# Side-chain swaps in a nanobody designed against a Bacillaceae response regulator

The target was a response regulator transcription factor from Bacillaceae.

Target sequence: MNSCLSLSRKGEKVENASELHLTERESMILGLLAEGYDNKKIGSYLFLSEHTVRDYVSSLMTKLKAKNRTQVVASAFRLGLLN

Starting nanobody, numbered sequentially: EVQLVESGGGLVQPGGSLRLSCAASGFTFSDENMYWVRQAPGKGLEWVATILTVRNMIYYVDSVKGRFTISRDNAKKSLYLQMNSLRAEDTAVYYCARKREGAGSDYYDLEYGLYRGQGTLVTVSS

In silico complex, binder last:
Amino acid sequence: MNSCLSLSRKGEKVENASELHLTERESMILGLLAEGYDNKKIGSYLFLSEHTVRDYVSSLMTKLKAKNRTQVVASAFRLGLLN
Amino acid sequence: EVQLVESGGGLVQPGGSLRLSCAASGFTFSDENMYWVRQAPGKGLEWVATILTVRNMIYYVDSVKGRFTISRDNAKKSLYLQMNSLRAEDTAVYYCARKREGAGSDYYDLEYGLYRGQGTLVTVSS
Repeated sequence: MNSCLSLSRKGEKVENASELHLTERESMILGLLAEGYDNKKIGSYLFLSEHTVRDYVSSLMTKLKAKNRTQVVASAFRLGLLN
Repeated sequence: EVQLVESGGGLVQPGGSLRLSCAASGFTFSDENMYWVRQAPGKGLEWVATILTVRNMIYYVDSVKGRFTISRDNAKKSLYLQMNSLRAEDTAVYYCARKREGAGSDYYDLEYGLYRGQGTLVTVSS
């Protein structure tokens, strides 16, 4: 029950009433981005290549309509995906 | 000298539970991210669970999410894996692990990027 709803929010800031849903890998990377780690360090912690981390960051930018990684973190806080 | 000693494995029926323990010594346990990995018979190593020191972030491979719980006790220098609702495909040798010091910048390989103990065998069979 909780795992289905943990990152799914009825966000007031989600423009098209679409429910934003992040995978667990995306959530892990988002949390590490919020701590200021670069892609190489994130990859080291998660056993992912730097290239793969970059692809996850790009997916997050698309999902959160963010122009860069700093805006990913800012948007995530505004949407209640991070505390 | 870094040592990781796993225990708690055994034979259990499908649907059963086991709690694995890992005793750590020879390093500052509270400073280290810790991992569980497993190796099924005839297979390569598979990452299972991560507990990071940063914000106590916890992550699981999808196949165990909701069934396994990683935890640590820094005062006892111990890492744990509570395994519930066990399935035959969970049969493996389970290893407690940390990142290997001086392994260079390539941390993508479970075999070469981790220091792990001798492992504890979990067999799930009817």

All structures and effects on binding were predicted by a model, and none was measured.

## Contacts of the CDR2 and CDR3 loops

Trial 1 made K99->D + Y108->H in the binder's CDR3, where K99 had rested on target F47 and Y108 on target L48 and S49. By the model, the variant was less likely to bind than the starting design, which remained the incumbent. It could not be placed reliably on the target. Shorter, polar side chains may have covered this partly hydrophobic target loop less well.

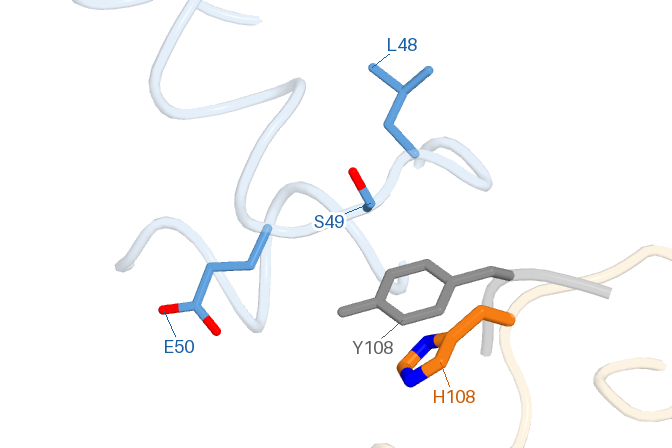
Y108->H overlaid on the earlier pose near target L48, S49 and E50, with the old side chain in gray, the new one in orange and target residues in blue. The close-ups each come from a single predicted structure, whose polar contacts are dashed; some don't hold up in repeat predictions, and the text doesn't count them.

Trial 2 combined Y59->V + Y107->S + L110->M. In CDR2, Y59 had packed against target M28 and hydrogen-bonded to its backbone, while in CDR3, Y107 had met target S44 and L110 target F47. The model judged this design more likely to bind, and it became the incumbent. In a shifted pose, V59 and M110 kept their packing partners and S107 only grazed target S44. Binder K99 left target F47, but binder R55 reached target G31 and binder D106 formed a salt bridge with target K40. The benefit may have come from this resettling, though no single swap could be credited.

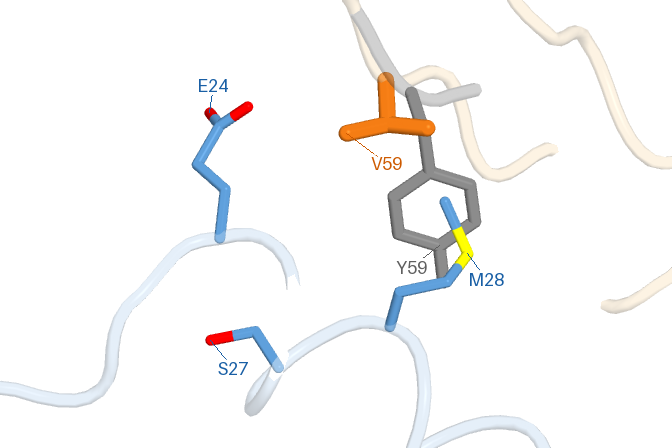
Y59->V beside target E24, S27 and M28.

Trial 3 introduced V54->F + K99->F. V54 in CDR2 had sat among target L32, E35 and Y37, and K99 had come to lie against target S44, hydrogen-bonding to its backbone. Binding became much less likely in the model, and no dependable pose emerged. A phenyl ring may have been too bulky at binder position 54, and at 99 it offered no side-chain hydrogen-bond donor.

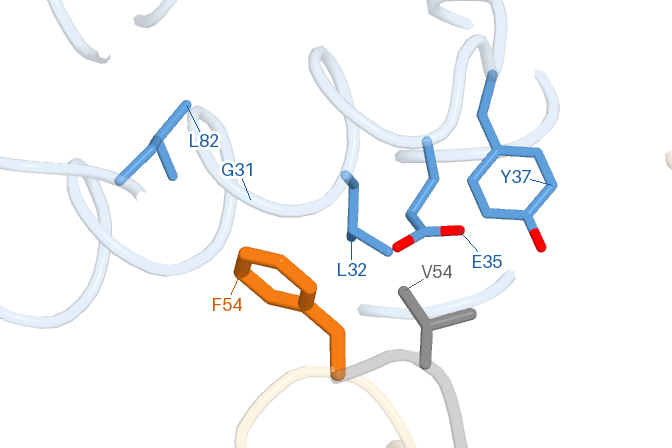
V54->F with target G31, L32, E35, Y37 and L82.

## CDR1, CDR2 and the surface around target L32 and Y45

Trial 4 tested Y35->W + L52->N + Y108->F. Y35 in CDR1 had hydrogen-bonded to the backbone of target Y45 and touched target F47. L52 in CDR2 had contacted target M28 and L32, and Y108 had lain along target F47, L48 and S49. The variant was predicted to be far less likely to bind than the incumbent. Its placement was uncertain, leaving the cause open, but a polar asparagine facing hydrophobic residues was one plausible cost.

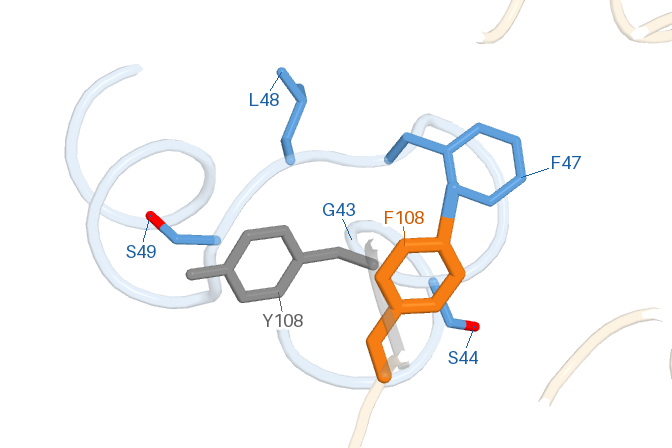
Y108->F near target G43, S44, F47, L48 and S49.

Trial 5 paired N33->F + M57->I. N33 in CDR1 had only brushed target Y45, whereas M57 in CDR2 had spanned target M28, G31 and L32. The model rated the pair much less likely to bind. F33 reached target L32, Y37 and Y45, but I57 retained only target G31. The pose moved, separating binder V54 from target L32 and Y37, and binder W47 from target F47. The new ring may have displaced its neighbors, and branched isoleucine may have lacked methionine's reach.

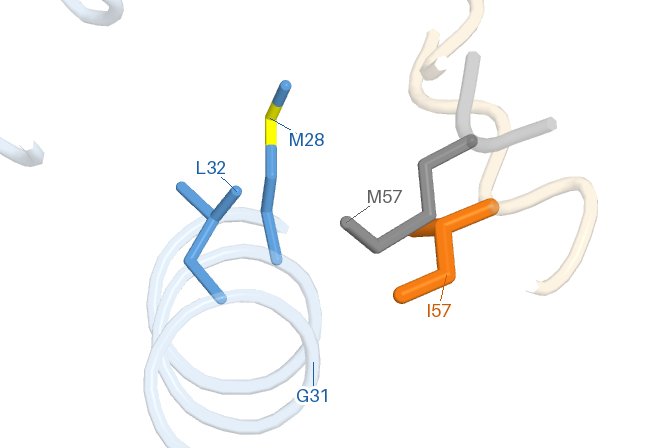
M57->I beside target M28, G31 and L32.

In trial 6 the swaps were V54->Y + K99->L + L114->Y. V54 had contacted target L32, E35 and Y37, K99 had bonded to the backbone of target S44, and L114 in CDR3 had leaned on target F47. This combination was far less likely to bind, according to the model, which found no convincing arrangement for the complex. As in trial 3, an aromatic ring at binder position 54 came with the loss of K99, so crowding and a missing hydrogen bond both remained possible causes.

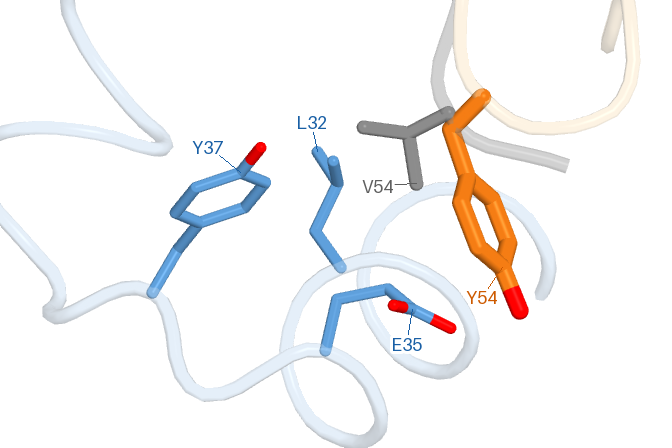
V54->Y overlaid on the earlier pose, with target L32, E35 and Y37.

Trial 7 made Y35->W + V59->F. Y35 had bonded to the backbone of target Y45 and touched target F47, while V59 had reached only target M28. The model found the result much more likely to bind, and it became the incumbent. W35 preserved the tyrosine's contacts and added packing against target Y45, and F59 spread across target M28, L32 and L46. Binder W47 also gained target M28 and L46, and binder T50 bonded to the backbone of target Y45. Fuller burial of this hydrophobic surface probably outweighed the losses, which included the salt bridge from binder D106 to target K40. The outcome also suggested that W35 alone did not explain trial 4.

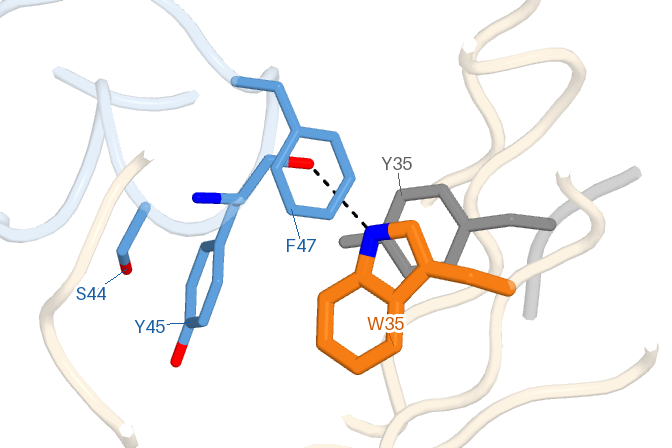
Y35->W with target S44, Y45 and F47.

Trial 8 brought together L52->I + R55->P + Y108->W. In the incumbent, L52 had touched target Y45, R55 in CDR2 had formed a salt bridge with target E35, and Y108 had covered target F47, L48 and S49. The predicted likelihood of binding fell sharply. I52 and W108 kept the same partners, and P55 lay against target E35 and Y37 but had no charge to offer. Binder D106 also lost a salt bridge that it had been making with target K41. With packing largely preserved, the missing charge pairs were a plausible explanation.

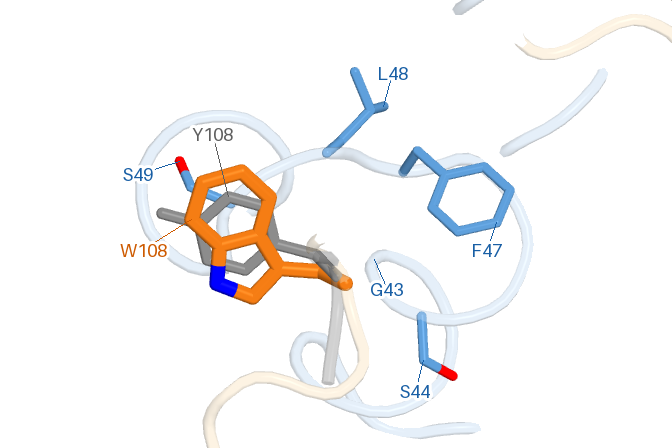
Y108->W beside target G43, S44, F47, L48 and S49.

## The target's F47 loop and neighboring helices

Trial 9 altered CDR3 with Y108->E + M110->L + G113->A. Y108 had lain along target F47, L48 and S49, M110 had touched target F47, and G113 had made no consistent contact. By the model, the design was much less likely to bind than the incumbent. E108 and L110 kept the same partners and A113 skimmed target F47, so the contacts explained little. Packing was lost between binder K99 and target S44, although a hydrogen bond joined them, and between binder D106 and target K40. Charged glutamate may have been a poor substitute for a ring on this loop.

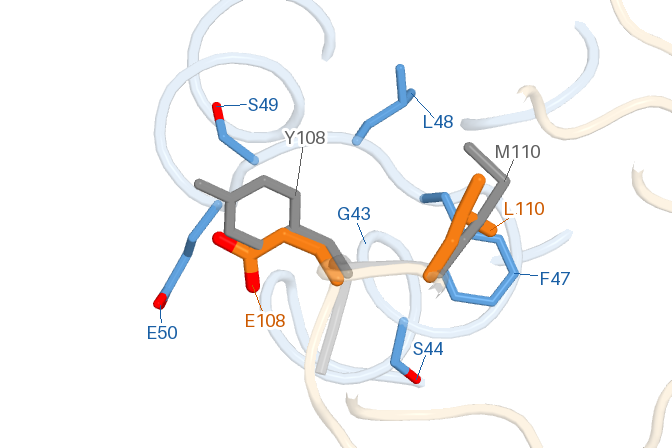
Y108->E + M110->L near target G43, S44 and F47 through E50.

Trial 10 applied L52->E + F59->A in CDR2, where L52 had met target Y45 and F59 had covered target M28, L32 and L46. The model made binding far less likely and gave no trustworthy pose. Alanine presumably left the hydrophobic patch uncovered, while glutamate would have put a charge at a nonpolar contact.

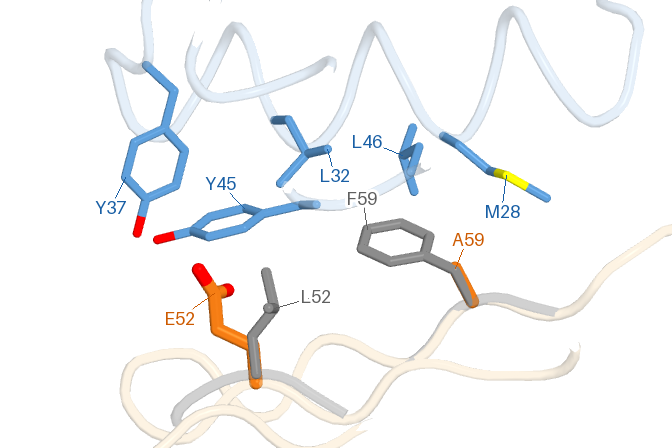
L52->E + F59->A overlaid on the earlier pose, with target M28, L32, Y37, Y45 and L46.

Trial 11 examined L52->W + V54->M + L114->D. L52 had rested on target Y45, V54 on target E35 and Y37, and L114 on target F47. The variant came out much less likely to bind in the prediction, with its position on the target unresolved. The larger CDR2 side chains may not have fitted, and aspartate was probably an unfavorable neighbor for the ring of target F47.

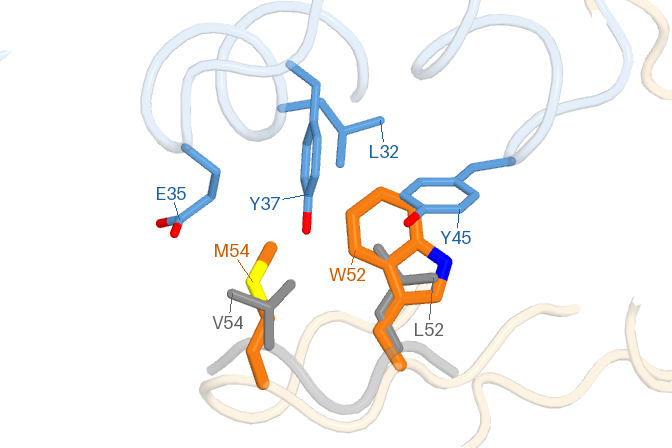
L52->W + V54->M overlaid on the earlier pose, with target L32, E35, Y37 and Y45.

Trial 12 changed adjacent CDR3 residues through S107->Y + Y108->E. S107 had made only glancing contact with target S44, while Y108 had spanned target F47, L48 and S49. Relative to the incumbent, the model considered binding far less likely. The restored Y107 reached target F47, but E108 had no stable partner, and the salt bridge from binder D106 to target K41 disappeared. A tyrosine one position earlier apparently could not stand in for Y108.

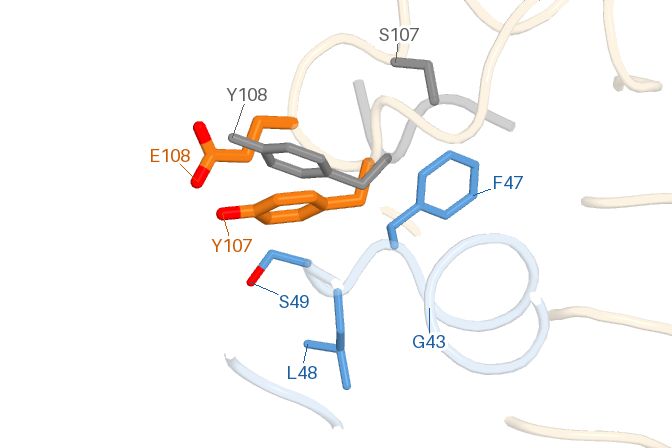
S107->Y + Y108->E near target G43, F47, L48 and S49, with the earlier binder overlaid on the new pose.

Trial 13 used Y108->T + M110->F. Both original side chains had contacted target F47, and Y108 had extended to target L48 and S49. These swaps left the nanobody much less likely to bind, by the model. It adopted a different pose, in which T108 made no lasting contact and F110 lay against target K41. Replacing both residues may have removed the packing that held CDR3 over the target loop.

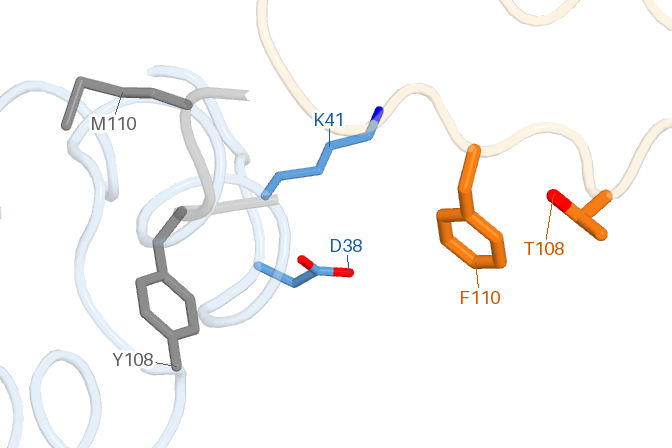
Y108->T + M110->F near target D38 and K41, with the earlier binder overlaid on the new pose.

## The patch formed by target M28, L32 and L46

Trial 14 comprised F59->M + M110->W + L114->F. F59 had occupied the patch of target M28, L32 and L46, while M110 and L114 had both adjoined target F47. The prediction was a design far less likely to bind, for which no reliable pose was obtained. Flexible methionine may have filled the patch less well than a ring, and the larger aromatics may have crowded target F47.

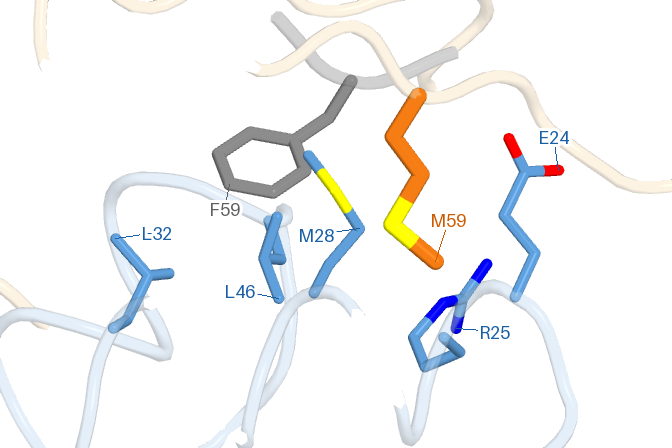
F59->M with target E24, R25, M28, L32 and L46.

Trial 15 joined F59->Y + Y108->E, replacing the ring that had covered target M28, L32 and L46 and the one along target F47, L48 and S49. Binding was much less likely by the model's estimate. Y59 touched only target M28, E108 found no regular contact, and binder K99 lost its hold on target S44. The added hydroxyl may have suited the nonpolar patch poorly, but its effect could not be separated from that of E108.

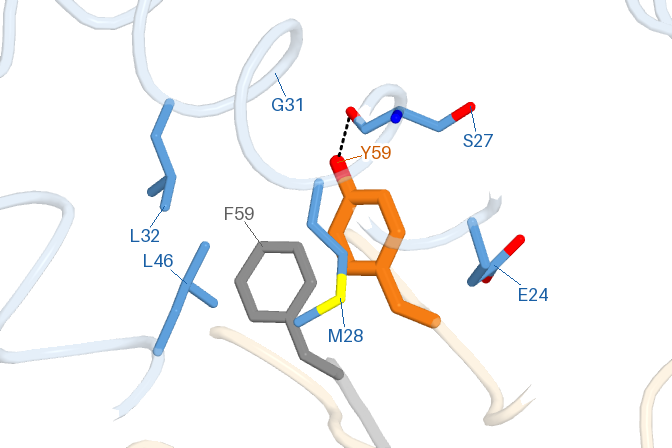
F59->Y beside target E24, S27, M28, G31, L32 and L46.

Trial 16 made M57->L + F59->L + S105->Y. M57 had stretched over target G31, L32 and E35, and F59 over target M28, L32 and L46, while S105 in CDR3 had lightly touched target K41 and S44. The model judged the variant far less likely to bind than the incumbent and could not settle its placement. Both leucines preserved hydrophobic character, so side-chain shape may have mattered, although the added bulk of Y105 could also have contributed.

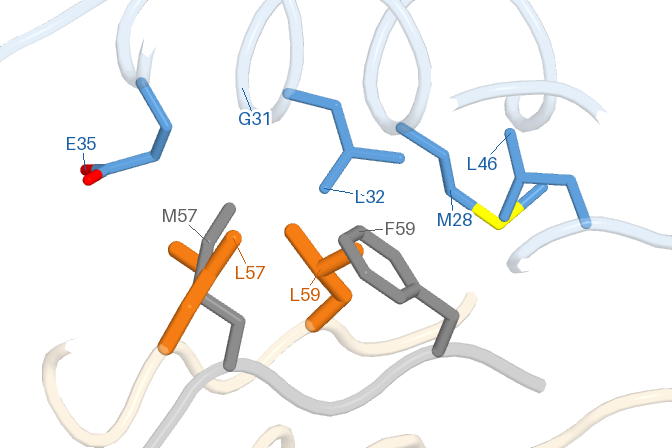
M57->L + F59->L with target M28, G31, L32, E35 and L46.

## The interface as a whole

The best design by prediction came from trial 7. It carried forward the changes of trials 2 and 7, amounting to Y35->W + Y59->F + Y107->S + L110->M, and the model rated it much more likely to bind than the starting nanobody.

Its sequence: EVQLVESGGGLVQPGGSLRLSCAASGFTFSDENMWWVRQAPGKGLEWVATILTVRNMIFYVDSVKGRFTISRDNAKKSLYLQMNSLRAEDTAVYYCARKREGAGSDSYDMEYGLYRGQGTLVTVSS

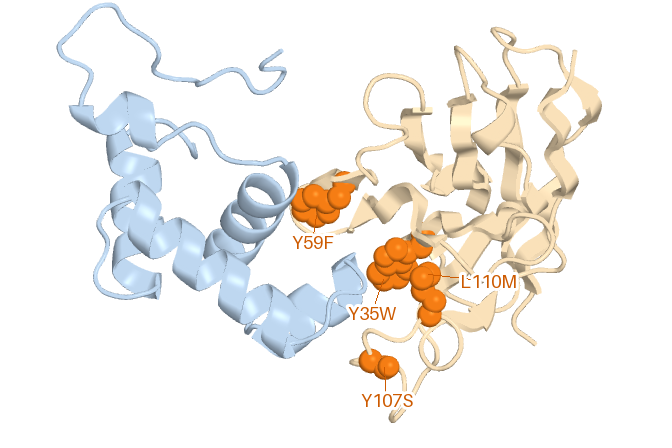
The whole complex, with the target in pale blue, the binder in pale orange and side chains that differ from the start as orange spheres.

The predictions favored a binder with an aromatic center. Binder F59 and framework W47 covered the target's hydrophobic patch around M28 and L46, while binder W35 lay against target Y45 and F47 and, like binder T50, bonded to the backbone of target Y45. Beside them, the model preferred moderately sized nonpolar side chains in CDR2: L52 at target Y45, V54 at target E35 and Y37, and flexible M57 across target G31, L32 and E35. The target's F47 loop was best served by a tyrosine at binder position 108, supported by nonaromatic, hydrophobic M110 and L114.

Polar contacts completed the favored interface. Binder R55, K65 and D106 formed salt bridges with target E35, E24 and K41, respectively, and binder K99 bonded to the backbone of target S44.

The predictions disfavored designs that put acidic residues at binder positions 52, 108 or 114, enlarged V54, placed aromatics at 33, 110 or 114, or gave up R55, M57, F59, K99 or Y108. Because every trial combined swaps, these preferences were inferred from combinations and were not established for any one residue.